Substitutions in a nanobody against an MmcQ/YjbR family protein

The target is an MmcQ/YjbR family DNA-binding protein from Hyphomicrobiales, or possibly one domain of it: MTPEDVRRIALELPAATEKSHFGKPDFRVRDRVFATLPEDGNAVVKLTRDQQEMMCAAEPAVFRPVDGGWGKQGWTLVMLAVADEKTLRSVLVTVWRNTAPATLRKAFDLAGGGNRIDVGQRN

The starting binder is a nanobody (VHH): QVQLVESGGGLVQPGGSLRLSCAASGFTFSDYDMGWFRQDPGKEREFVAALLWFGDDAAYADSVKGRFTISRDNAKNTLYLQMNNPKPEDTAVYYCARGTPYGFLYSASTVAYWGQGTQVTVSS

Predicted complex (target, then binder):
């Protein structure tokens, strides 16, 4: 995947916007950042500690905690060169959900979430 | 013309408290990650704490977590370090640091500008 793939996927999420800071994109919901694109061609996302631990254990080539104390806050590097689209979509939905207001998150879940079959309810 | 001026250092007893200040000038203060580092003689500068330019997130070195609190006042262009319950091993020269706008401030290699430093001595 590439930084442009992150941009495409992040901006598909409800109320997601892009801002630029010294030419570097960040992606926000209600003005709160859920993903950034540093200059190294990767992405950085804020996961919960439990999500970070699980994802880093499941896919250690894709997910790595950011260096220093930031990694211990849940900031996680996404190695785009080795991430597939399914993995990238999953993590971007996850961090958008962590950041979005509850009303927006509930509306997203009722519309099928990022994964339409994980809730198991169809009429 | 970027200037970072630390103040508030000095002698403190274990279990006391001390507040460091860093007055910043020559740049738009709210646009940058800001942090505190410290250095023992003959050693490399080590990370203490940092704030992101966006949001309220702070990171701390494990050795100071729960005892030190970093904060900023963007209206006064001032960064603070509240040092509660200091220990003798916290004795060091403390440096205010400004990051780049492009990455996380977490090590000396990620610092763009340094202050002159202020000595903190915790009596044993």
């Amino acid at each position: 995947m590439t930084p442009e793939d992150v941009r495409r996927i992040a901006l598909e999420l409800p109320a997601a916007t892009e801002k630029s800071h010294f030419g570097k994109p960040d992606f926000r919901v209600r003005d709160r950042v859920f993903a950034t694109l540093p200059e190294d061609g990767n992405a950085v996302v804020k996961l919960t500690r439990d999500q970070q631990e699980m994802m880093c254990a499941a896919e250690p080539a894709v997910f790595r905690p950011v260096d220093g104390g930031w990694g211990k806050q849940g900031w996680t590097l996404v190695m785009l060169a080795v991430a597939d689209e399914k993995t990238l979509r999953s993590v971007l939905v996850t961090v958008w959900r962590n950041t979005a207001p509850a009303t927006l998150r509930k509306a997203f879940d009722l519309a099928g979430g990022g994964n339409r079959i994980d809730v198991g309810q169809r009429n | 013309q970027v200037q970072l001026v630390e103040s508030g250092g000095g002698l403190v007893q274990p279990g006391g408290s001390l507040r460091l200040s860093c007055a910043a000038s020559g740049f738009t203060f709210s646009d940058y990650d800001m942090g505190w580092f410290r250095q023992d003689p003959g050693k490399e500068r080590e990370f203490v704490a940092a704030l992101l330019w966006f949001g309220d997130d702070a990171a701390y070195a494990d050795s100071v977590k729960g005892r030190f609190t970093i904060s900023r006042d963007n209206a006064k262009n001032t960064l603070y370090l509240q040092m509660n319950n200091p220990k003798p091993e916290d004795t060091a020269v403390y440096y205010c640091a400004r990051g780049t706008p492009y990455g996380f401030l977490y090590s000396a290699s990620t610092v763009a500008y340094w202050g002159q430093g202020t000595q903190v001595t915790v009596s044993s």

The target site comprises strand residues S20, H21, K24, D26, R28, R32, V33, T36, V44, K46 and W75, helix residues G69, W70 and Q73, and loop residues F22, D31, D67 and G68. Numbering is sequential along each chain, not an antibody scheme. All structures and binding effects here are computed, not measured. Each trial makes substitutions in the binder and is compared with the baseline, the best design so far.

Is the D31S, L105V variant worth synthesizing for tighter binding?

Prediction: No, it probably binds worse. In the baseline, binder D31 in CDR1 rests against target H21 and F22, with a backbone hydrogen bond to H21, while the backbone of L105 in CDR3 bonds to target W70. Backbone bonds could survive substitution, but the variant cannot be placed reliably, so the cause is unclear.

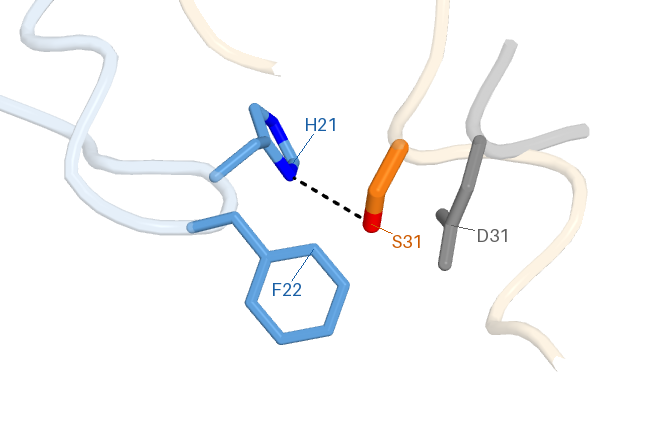
D31S near target H21 and F22, with the old side chain gray, the new one orange and target residues blue. Dashes in these pictures mark polar contacts in a single prediction; only those that persist from model to model count as bonds in the text.

How do F54E and G103Y together alter recognition of the target?

Prediction: Recognition worsens greatly. Binder F54 in CDR2 lies against target V33 and W75, and G103 in CDR3 only grazes target K24. The variant has no trustworthy modelled position. A charge on a nonpolar patch could be responsible, as could a large ring replacing glycine.

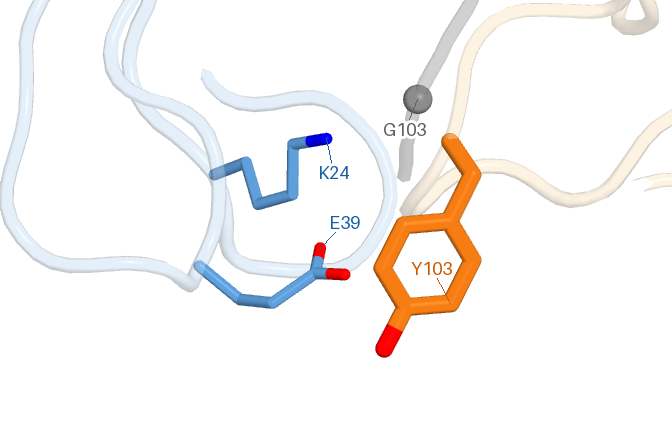
G103Y laid onto the earlier design's pose, with target K24 and E39.

True or false: A50Y with P101D weakens binding.

Prediction: True, it becomes weaker. Binder A50 in CDR2 just brushes target W70, and P101 in CDR3 sits against target F22. The new contacts are uncertain, but tyrosine may crowd the interface, or aspartate may be a poor substitute for proline's rigid, nonpolar ring.

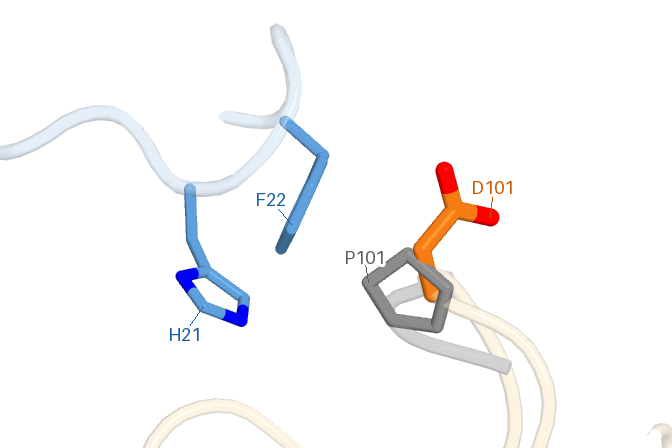
P101D laid onto the earlier design's pose, with target H21 and F22.

Would the L51M, W53N variant be worth making?

Prediction: No, it is expected to bind worse. In the binder's CDR2, L51 hardly reaches target W70, whereas W53 leans on target H21. Losing that broad ring is a plausible cause, though the substitutions come together and the variant's placement is unreliable.

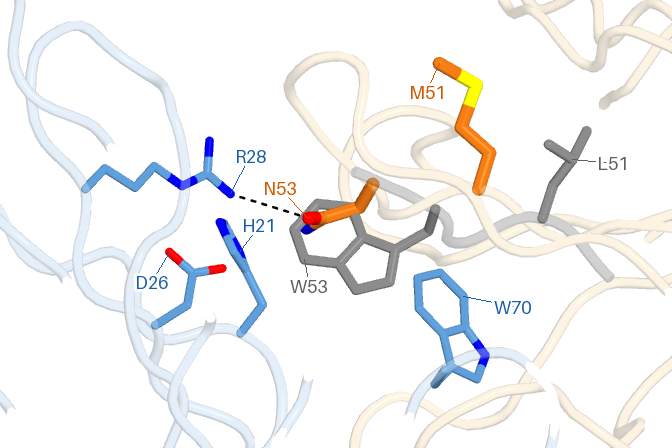
W53N and L51M, with target H21, D26, R28 and W70.

What do D57M and F104V do to recognition?

Prediction: Recognition deteriorates sharply. Binder D57 in CDR2 forms a salt bridge with target K46 and a hydrogen bond to W75. Binder F104 in CDR3 nestles among target V44, V66, W70 and W75. No dependable binding geometry emerges, perhaps because methionine lacks the charge and valine fills less space.

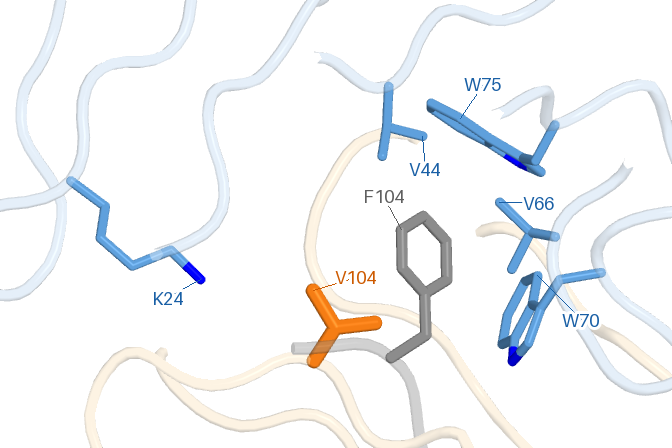
F104V laid onto the earlier design's pose, with target K24, V44, V66, W70 and W75.

True or false: A59L with Y102N makes the nanobody a weaker binder.

Prediction: False, it becomes a much stronger binder. In CDR2, L59 keeps alanine's contacts with target G69 and W70 and extends to Q73, possibly covering the helix better. In CDR3, N102 gives up tyrosine's contact and backbone hydrogen bond with target K24 and only skims E39. Framework D62 also loses its salt bridge to target K72. The pair is favored despite these losses and enters the baseline, with neither substitution isolated as the cause.

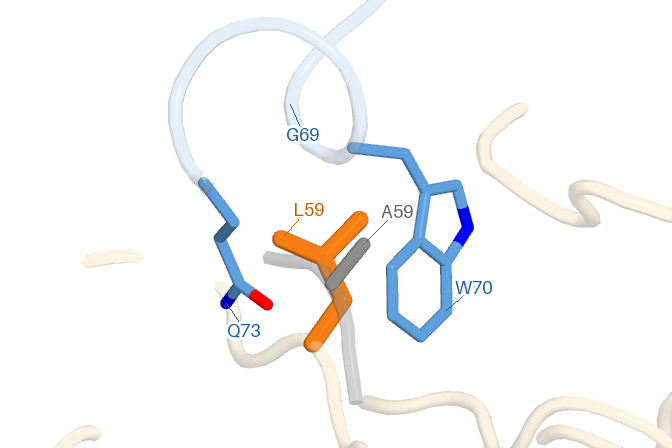
A59L, with target G69, W70 and Q73.

If tighter binding is the goal, is W53D worth synthesizing?

Prediction: No, it probably binds worse. Binder W53 now lies across target H21 and D26. Aspartate instead forms a hydrogen bond to H21 and a salt bridge to target K24, and binder N102 settles against target E39. These gains apparently cannot replace the ring's broad surface, and a negative charge near D26 may add a cost.

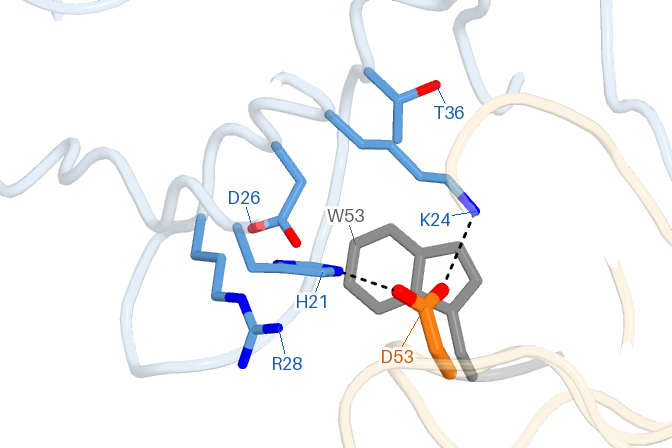
W53D, with target H21, K24, D26, R28 and T36.

How does L59A with N102S change recognition?

Prediction: Recognition worsens. Binder A59 still meets target G69 and W70 but no longer reaches Q73, while S102 lightly touches target K24 instead of E39. The D62 salt bridge to target K72 returns and binder Y106 bonds to target D67, but binder F54 leaves target T36. The result fits a useful role for leucine without separating it from the change at 102.

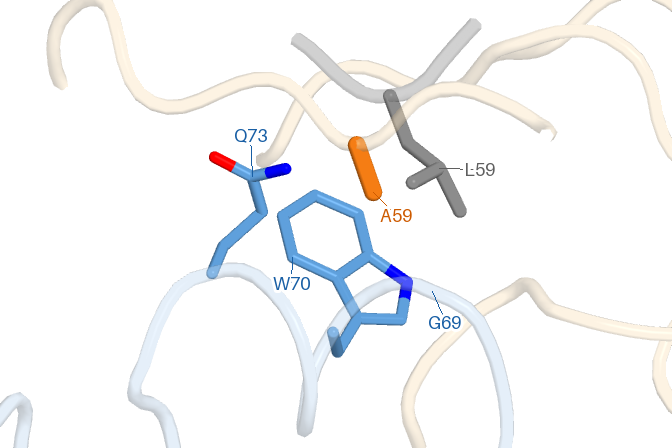
L59A, with target G69, W70 and Q73.

True or false: F104A weakens binding.

Prediction: True, it becomes far weaker. Of binder F104's contacts with target V44, V66, W70 and W75, alanine keeps only W70. Binder Y106 also moves against W70, without making up the difference. This single substitution suggests that filling the hydrophobic pocket is central to the interface.

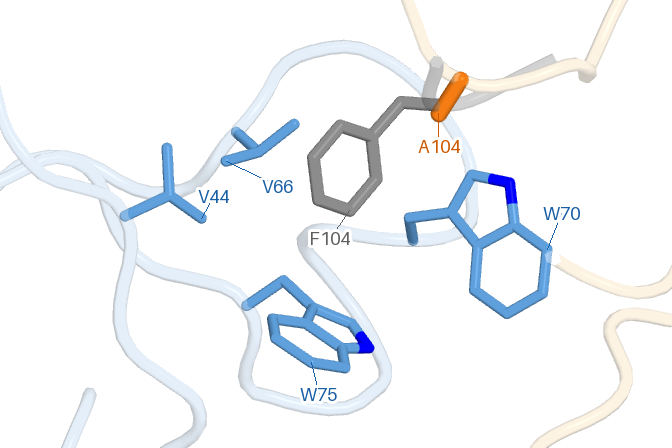
F104A, with target V44, V66, W70 and W75.

Is D57E worth making to tighten binding?

Prediction: Probably not; binding looks about the same. Glutamate keeps both the close contact and the salt bridge with target K46, so the extra length seems tolerable while the charge remains. Elsewhere, binder D31 and W53 gain hydrogen bonds to target H21 and D26 respectively, and target T36 trades binder F54 for W53. The baseline retains D57.

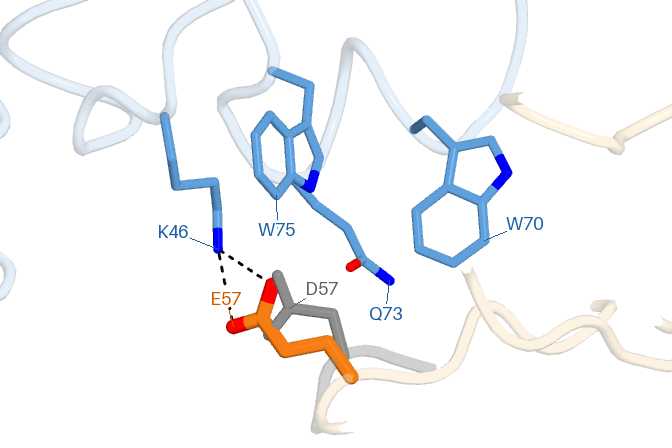
D57E, with target K46, W70, Q73 and W75.

How does Y106Q alter the way the binder recognises the target?

Prediction: Recognition improves. Binder Y106 in CDR3 rests on target D67 and G68. Glutamine hydrogen-bonds to the backbone of D67 and G69 and lies against W70. Its flexible amide, able to donate and accept hydrogen bonds, seems well suited to the exposed backbone where loop meets helix. Q106 joins the baseline.

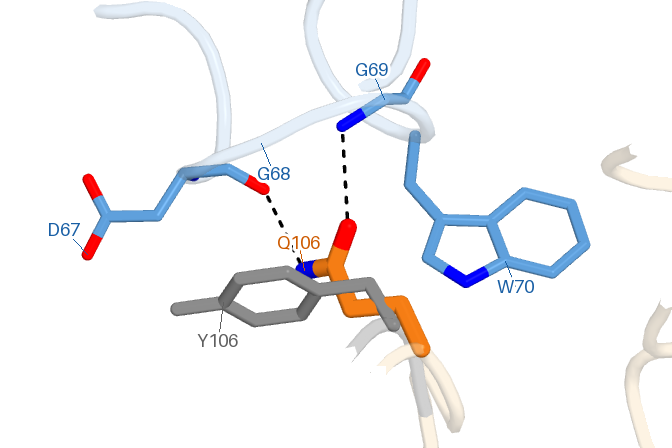
Y106Q, with target D67, G68, G69 and W70.

True or false: combining W53T and F104D gives a weaker binder.

Prediction: True, and by a wide margin. The binder loses both the ring over target H21 and D26 and the ring among target V44, V66, W70 and W75. Where the variant sits is uncertain. Burying aspartate in that pocket would likely be costly, though threonine may share the blame.

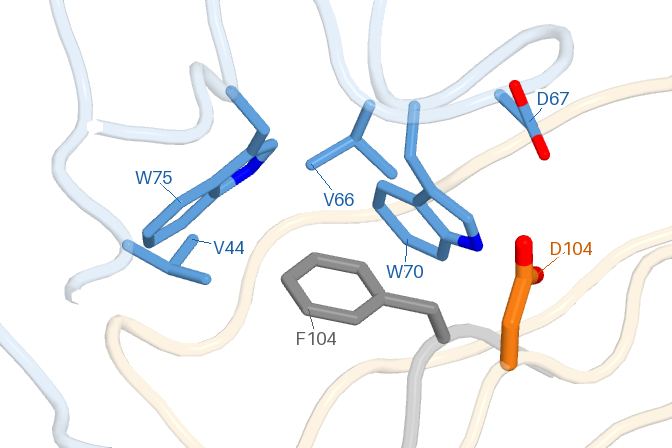
F104D laid onto the earlier design's pose, with target V44, V66, D67, W70 and W75.

Does the D57L, F104S variant merit synthesis?

Prediction: No, it probably binds far worse. Leucine cannot reproduce binder D57's salt bridge to target K46 or its hydrogen bond to W75, and serine is small and polar for the pocket F104 occupies. Either loss could matter, but the variant yields no reliable arrangement to inspect.

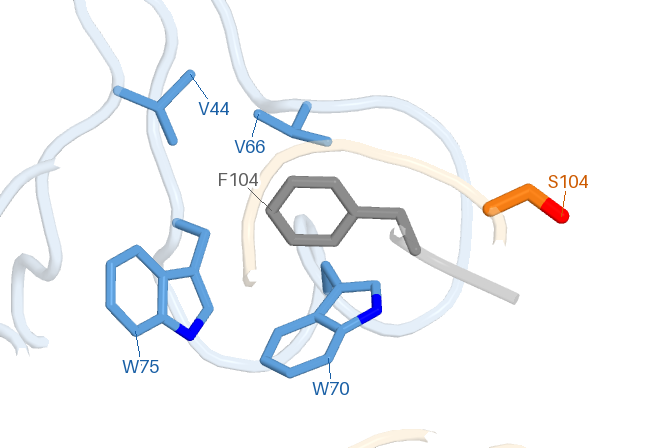
F104S, with target V44, V66, W70 and W75.

What does D57V do to recognition?

Prediction: Recognition worsens greatly. Valine loses the bonds to target K46 and W75 and only grazes W70, Q73 and W75. Around it, binder W53 swaps its packing against target D26 for a hydrogen bond and displaces F54 at target T36, while N102 bonds to the backbone of target E39. Since glutamate is tolerated here, the missing negative charge is the likely problem.

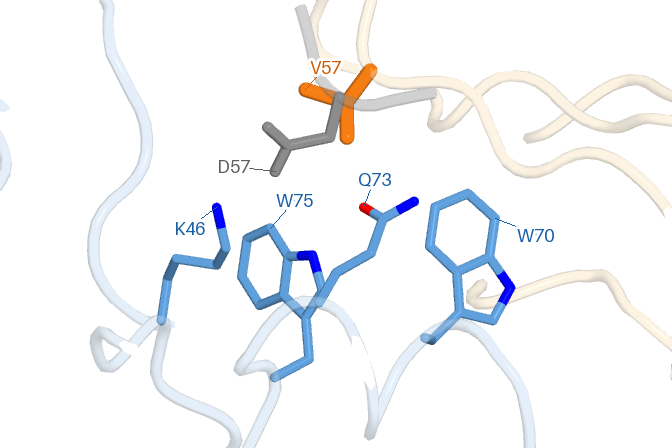
D57V, with target K46, W70, Q73 and W75.

True or false: Y32F with D56Y weakens binding.

Prediction: False, it becomes stronger. Binder F32 in CDR1 touches target F22 as tyrosine does. In CDR2, Y56 replaces a salt bridge to target R32 with packing, plausibly because an aromatic ring suits arginine's flat, charged end. Binder W53 gains hydrogen bonds to target H21 and D26, and binder D31 exchanges its bond to H21 for one to the backbone of F22. Binder F54 and F104 lose touch with target T36 and V66 respectively. Both substitutions enter the baseline, their separate effects unknown.

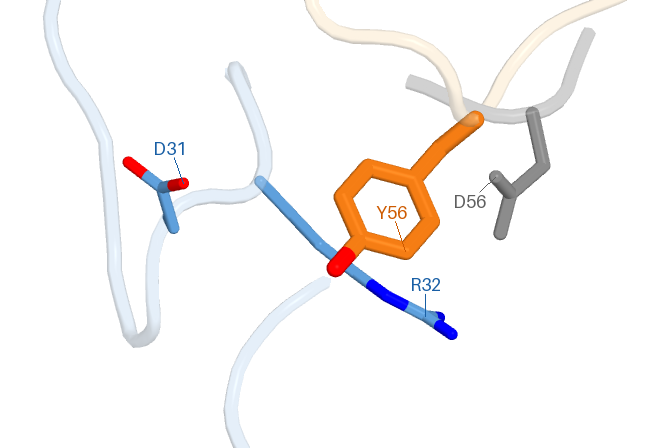
D56Y, with target D31 and R32.

Is the L59Y, Q106E variant worth synthesizing for tighter binding?

Prediction: No, it is expected to bind far worse. Binder Y59 meets the same target G69, W70 and Q73 as leucine. E106 keeps its contacts with target G68 and W70 and its bond to the backbone of G69, but loses the bond to D67. The whole binder shifts, costing its D31 the contacts with target F22 and its W53 the hydrogen bond to target H21. Tyrosine's bulk may force the shift, or glutamate may be repelled by D67.

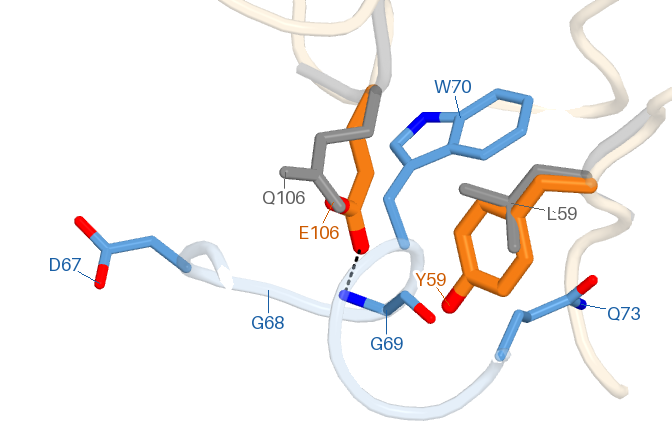
Q106E and L59Y, with target D67, G68, G69, W70 and Q73.

The best design overall carries Y32F, D56Y, A59L, Y102N and Y106Q. Its interface is modelled with confidence, and it is predicted to bind far better than the start: QVQLVESGGGLVQPGGSLRLSCAASGFTFSDFDMGWFRQDPGKEREFVAALLWFGYDALYADSVKGRFTISRDNAKNTLYLQMNNPKPEDTAVYYCARGTPNGFLQSASTVAYWGQGTQVTVSS

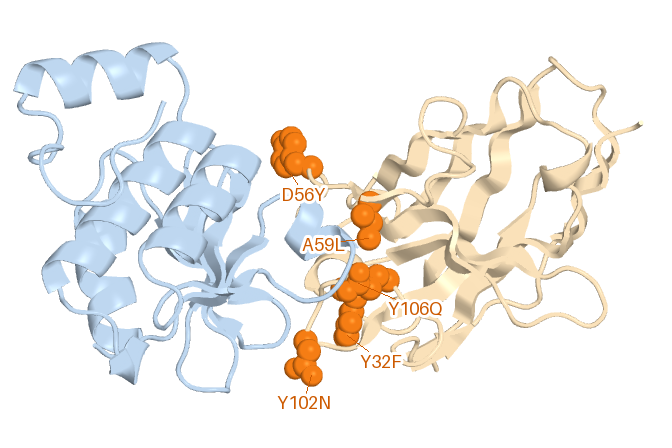
The final complex, with the target pale blue, the binder pale orange and side chains that differ from the start as orange spheres.

What does this target want from a binder? The predictions most clearly favor a large hydrophobic ring at binder position 104, against target V44, W70 and W75, and an acidic residue at 57, paired with target K46. They also favor tryptophan at 53, over target H21 and D26, and glutamine at 106, bonding to the backbone of target D67 and G69. Support for L59 on the target helix, Y56 against target R32, F32 and N102 comes only from paired substitutions. In the final model, binder L52 and F54 add nonpolar contact around target W75, while binder D31, F32 and P101 gather around target F22.

The predictions argue against small or polar residues at 104, nonpolar residues at 57, small polar replacements for W53, and the combination of tyrosine at 59 with glutamate at 106. They favor keeping the pocket filled and K46 paired, and they do not reward a new salt bridge bought by giving up W53's ring.